# Mutations in a minibinder against a Providencia winged helix-turn-helix domain-containing protein

Target sequence: MNYLINNHINYDSHQGLLYTDDINDALKLTTTLNRLLLVLVQNNHDIVDRETILRRVWEEHNQVVSDNNLNSSVSVLRRHLSSFSDDEIITTVPKVGFKFSAGLKIENGREEINDNSDELLFTTDLEIPLHRKCSKVLKHKRLEIKKTTC

Starting binder sequence: QNSSEAYAQELYDYAKAAIAKPEDKDNADEINHLVNEMANYQGGGAALDKFGELMEEHKDKFVKVLKERGDEDSIKDFEKNLAIIRAKRAAQ

All structures and binding effects described here are computed predictions, not experimental observations.

## Q1->V and D77->N

Binder Q1 has no lasting target contact, while D77, in helix 4, hydrogen-bonds to target S66 and rests against N69. With both mutated, predicted affinity is lower than for the starting design, which remains the incumbent. V1 stays unengaged, and N77 bonds to target N68 and N69 instead of S66. Binder N36 also loses bonds to target W58 and V64, which may contribute.

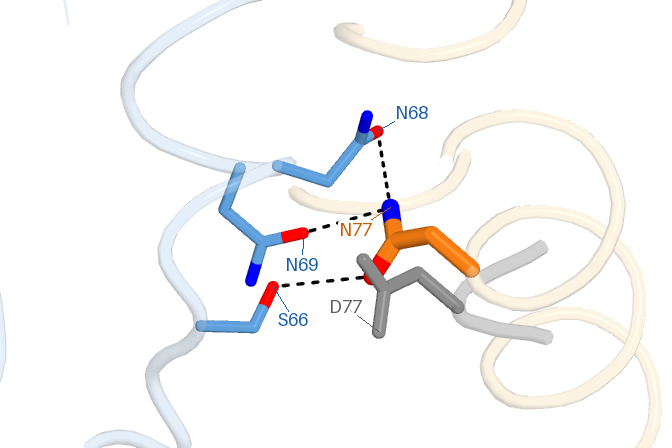
D77->N beside target S66, N68 and N69, with the old side chain gray, the new one orange and target residues blue. Each close-up shows one of several predicted models, with close polar atoms joined by dashes; the description keeps to bonds found in a majority of the models.

## H33->Y and N36->Y

In helix 2, binder H33 hydrogen-bonds to target T30 and S73, and N36 to target W58, N69 and the V64 backbone. The double tyrosine variant has far lower predicted affinity. It cannot be placed reliably on the target, perhaps because the larger rings crowd the interface.

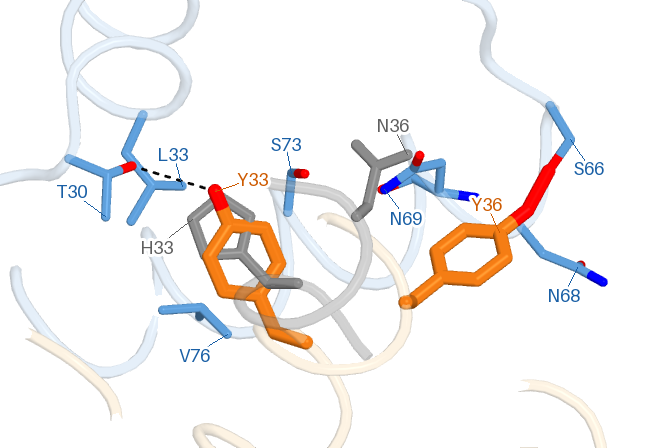
H33->Y and N36->Y with target T30, L33, N69 and S73.

## E37->Q and N40->W

Further along helix 2, E37 bonds to the backbone of target T31 and T32 and to the T32 side chain; binder N40 touches target Q63 and bonds to the V64 backbone. Predicted affinity is much lower after these mutations. No dependable binding mode emerges, and either the lost charge or the added bulk could be responsible.

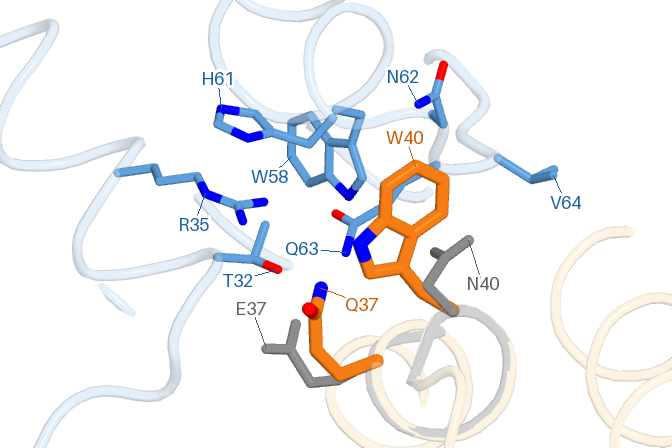
E37->Q and N40->W overlaid on the incumbent's pose, near target T32, Q63 and V64.

## N32->M and S74->G

Binder N32, in helix 2, grazes target N69 and S72, and S74, in helix 4, grazes target N68. Predicted affinity is essentially unchanged, and neither mutation is kept. The replacements remain just as peripheral, which probably explains the indifference.

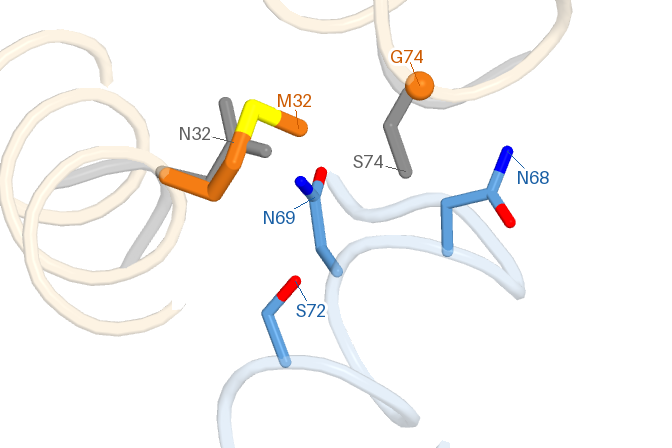
N32->M and S74->G beside target N68, N69 and S72.

## E10->R and N40->H

Binder E10, in helix 1, forms a salt bridge with target K28, while N40 meets target Q63 and V64. This pair gives far lower predicted affinity. The complex is uncertain; repulsion between arginine and K28 is plausible but cannot be separated from the histidine's effect.

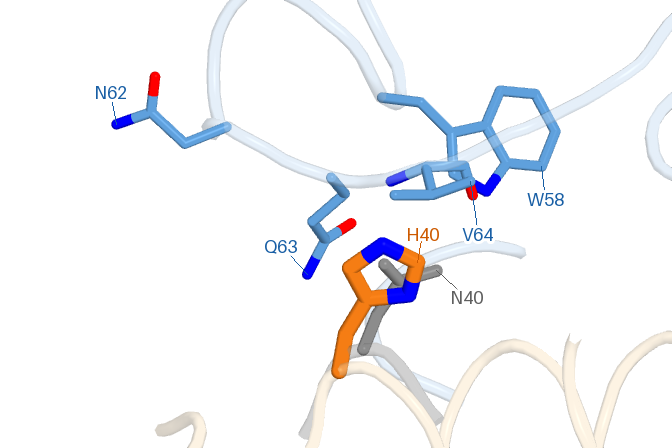
N40->H overlaid on the incumbent's pose, near target W58, Q63 and V64.

## E30->D and N36->E

Binder E30, in helix 2, lies against target V76, and N36 bonds to target W58, V64 and N69. For this variant, predicted affinity is much lower. No reliable arrangement is found, possibly because a carboxylate is costly to bury beside tryptophan and valine, though shortening residue 30 may also matter.

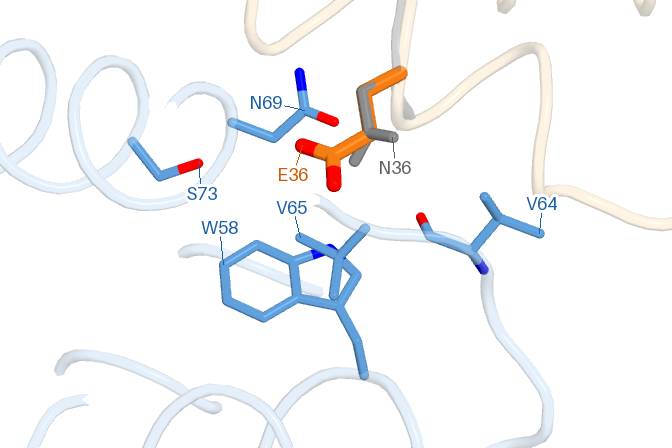
N36->E overlaid on the incumbent's pose, among target W58, V64, V65 and N69.

## E10->Q and H33->I

These mutations replace the binder acid paired with target K28 and the histidine bonded to target T30 and S73. Predicted affinity hardly moves, so the incumbent stands. Q10 only brushes K28, while I33 nestles against target L33, S72, S73 and V76. Nonpolar packing may offset the lost polar interactions.

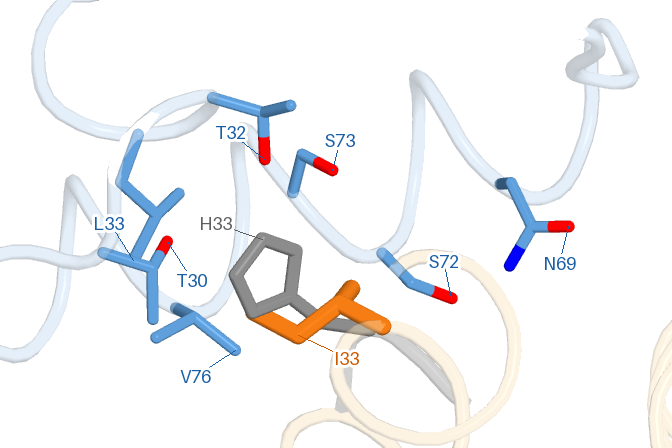
H33->I among target T30, L33, S72, S73 and V76.

## E37->R

Binder E37 hydrogen-bonds to target T31 and T32, at the start of a helix. Arginine alone makes predicted affinity far lower. The variant has no trustworthy placement. Exposed backbone NH groups at a helix start generally favor a carboxylate, so a long cation is probably a poor match.

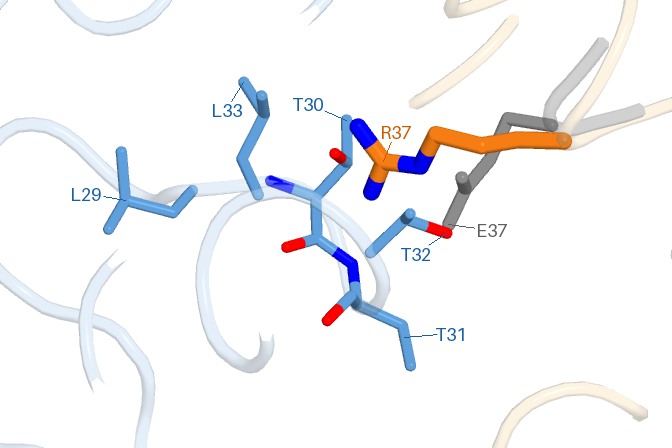
E37->R overlaid on the incumbent's pose, beside target T30, T31 and T32.

## N32->V

Binder N32 makes only glancing contact with target N69 and S72. With valine, predicted affinity is much lower. V32 finds no stable partner, the binder shifts, and its E10 loses the salt bridge to target K28. Since methionine was tolerated alongside S74->G, valine's beta branching, unfavorable in helices, may be the difficulty.

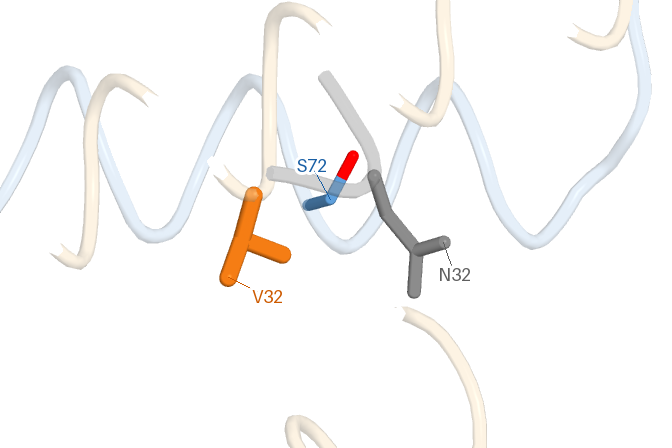
N32->V near target S72.

## D73->N

Binder D73, in helix 4, lightly touches target N68. The amide leaves predicted affinity about level and is not retained. N73 makes the same faint contact, suggesting that the charge matters little here.

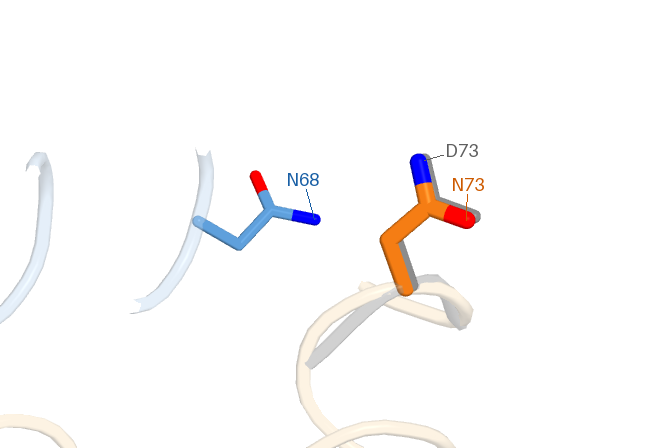
D73->N near target N68, with the old binder overlaid on the new pose.

## D29->S

Binder D29, in helix 2, sits against target S72 and S75 and hydrogen-bonds to the latter. Serine yields far lower predicted affinity. S29 merely skims target S75, V76 and R79, and the binder moves, separating the salt bridge to target K28. Serine may be too short to anchor this end of the helix.

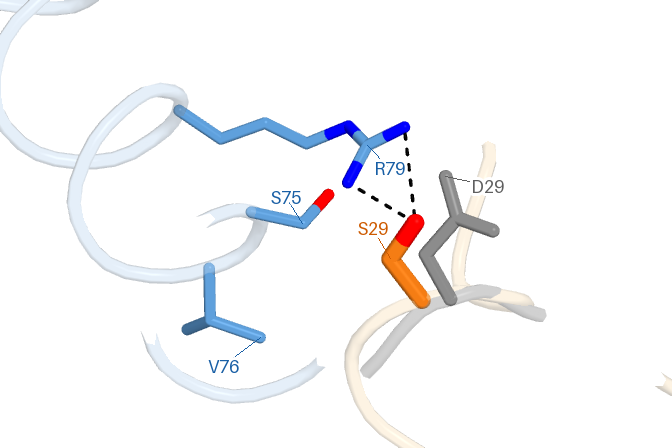
D29->S near target S75, V76 and R79, with the old binder overlaid on the new pose.

## H33->Q

Binder H33 bonds to target T30 and S73 while pressing against T30, T32 and L33. Predicted affinity is higher with glutamine, and this variant becomes the incumbent. Q33 keeps the T30 bond and fits against target L33 and S73. Binder E37 gains a bond to target T30 and packing against T32, suggesting that the flexible amide lets its neighbor settle more closely.

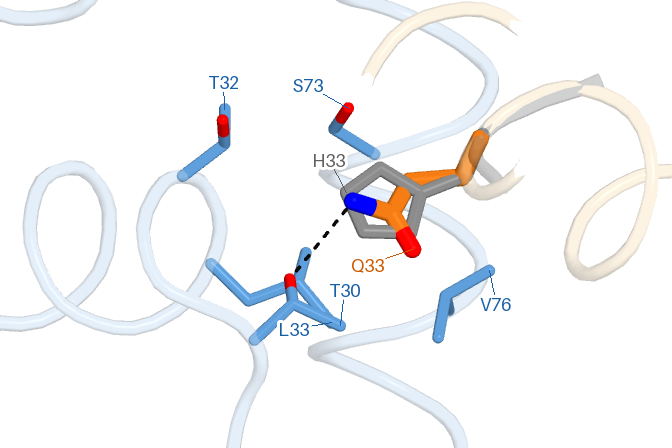
H33->Q among target T30, T32, L33 and S73.

## Y14->F and E30->K

Binder Y14, in helix 1, bonds to the target K28 backbone and touches T30; in the new incumbent, E30 forms a salt bridge with target R79. Together the mutations leave predicted affinity much lower. F14 retains packing without the bond, and K30 puts a positive charge near R79. Repulsion is a likely contributor, although neither mutation is tested alone.

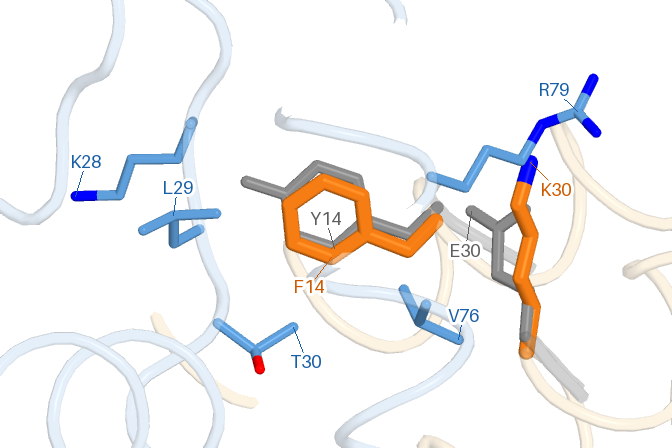
Y14->F and E30->K with target K28, T30, V76 and R79.

## E37->P

Binder E37 now hydrogen-bonds to target T30, T31 and T32. Far lower predicted affinity follows the change to proline. No credible complex forms in the prediction, presumably because proline both removes the carboxylate and distorts helix 2.

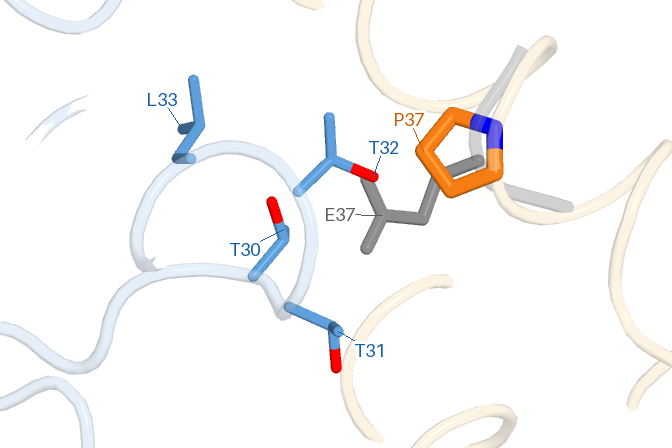
E37->P overlaid on the incumbent's pose, beside target T30, T31 and T32.

## Y7->S and N40->W

Binder Y7, in helix 1, bonds to target T31, while N40 contacts target Q63 and the V64 backbone. The variant roughly matches the incumbent in predicted affinity and is not adopted. S7 disengages, and W40 touches Q63 without bonding to V64. The binder shifts, gaining possibly compensating contacts with target S72 and R79. Tolerance of tryptophan here points toward E37->Q as the earlier liability, though the backgrounds differ.

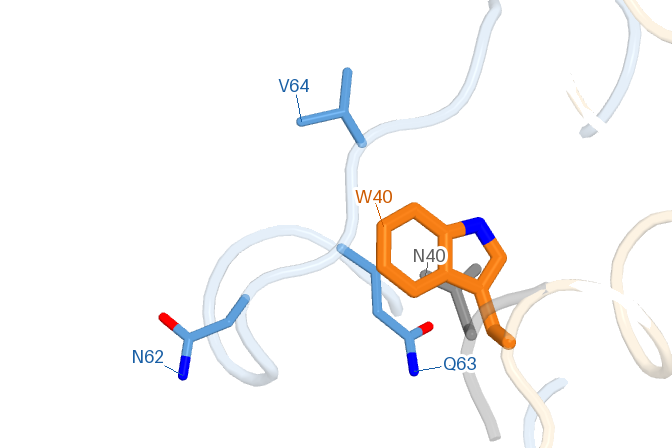
N40->W near target N62, Q63 and V64, with the old binder overlaid on the new pose.

## Y7->N and E37->L

Binder Y7 and E37 both hydrogen-bond to target T31, and E37 also to T30 and T32. Replacing them makes predicted affinity much lower. The binding mode is unresolved. Leucine's side chain cannot hydrogen-bond, a likely cause given the other variants at 37, although N7 may contribute.

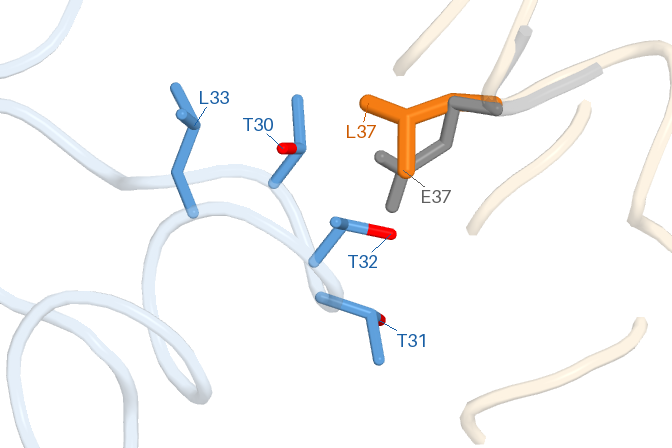
E37->L overlaid on the incumbent's pose, beside target T30, T31 and T32.

## D26->G

Binder D26, early in helix 2, bonds to target R79 through its own backbone. There is no appreciable change in predicted affinity, and the incumbent stays. Glycine preserves that bond, which probably explains the tolerance.

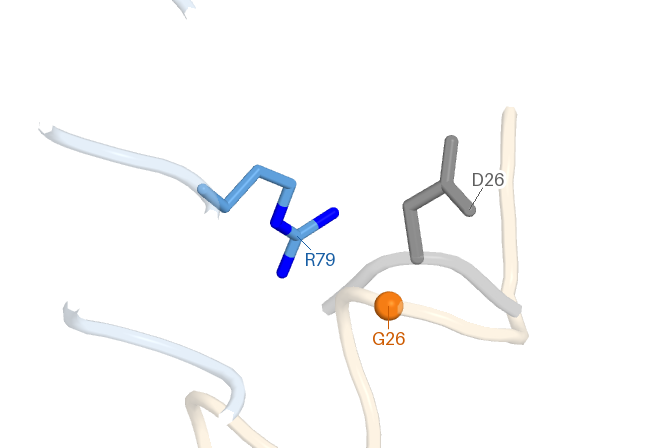
D26->G beside target R79.

## Y14->D and N36->L

Binder Y14 contacts target K28 and T30, and N36 hydrogen-bonds to target W58, N69 and the V64 backbone. This variant has higher predicted affinity and becomes the incumbent. D14 leaves the interface, while L36 lies against target W58, V64, V65 and N69. Binder D24 and D26 replace E30 as salt-bridge partners of target R79. Leucine's fit to a largely nonpolar patch plausibly explains the gain, but its effect is not isolated.

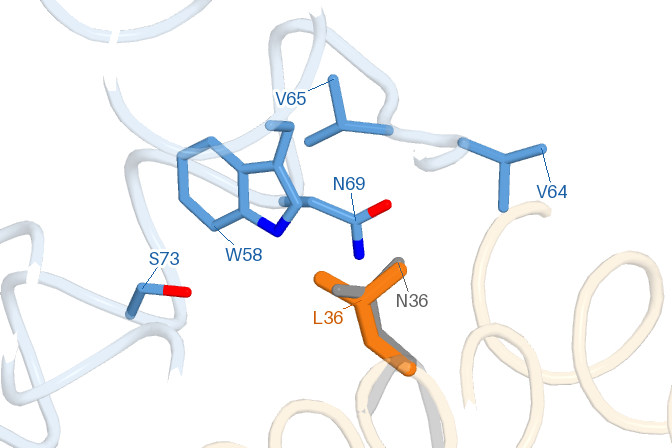
N36->L among target W58, V64, V65 and N69, with the old binder overlaid on the new pose.

## The design with Y14->D, H33->Q and N36->L

The best design carries these three mutations, with a confidently modelled interface and higher predicted affinity than the start.

Final sequence: QNSSEAYAQELYDDAKAAIAKPEDKDNADEINQLVLEMANYQGGGAALDKFGELMEEHKDKFVKVLKERGDEDSIKDFEKNLAIIRAKRAAQ

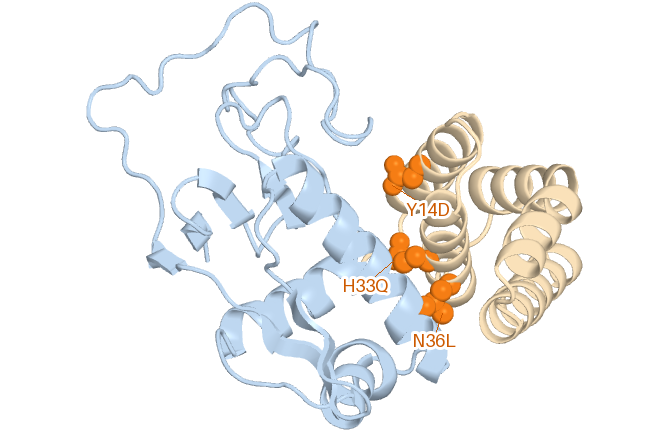
The final complex, with the target pale blue, the binder pale orange and side chains that differ from the start as orange spheres.

The predictions favor an interface carried by binder helix 2. It has glutamate at 37 against target T30, T31 and T32, glutamine at 33 between target T30, L33 and S73, and aspartate at 29 reaching target S75. Leucine at 36 appears to suit the target's W58, V64 and V65 patch, and acidic side chains complement target R79 and K28. In helix 4, aspartate at 77 adds bonds to target S66, N68 and N69. Binder positions 7, 14, 26, 40, 73 and 74 each tolerate change in at least one setting.

The predictions disfavor replacing binder E37, shortening D29 to serine and placing valine at 32. Less certainly, because the evidence comes from paired mutations, they also disfavor positive charges facing target K28 or R79, an acid at binder position 36, and tyrosines at both 33 and 36.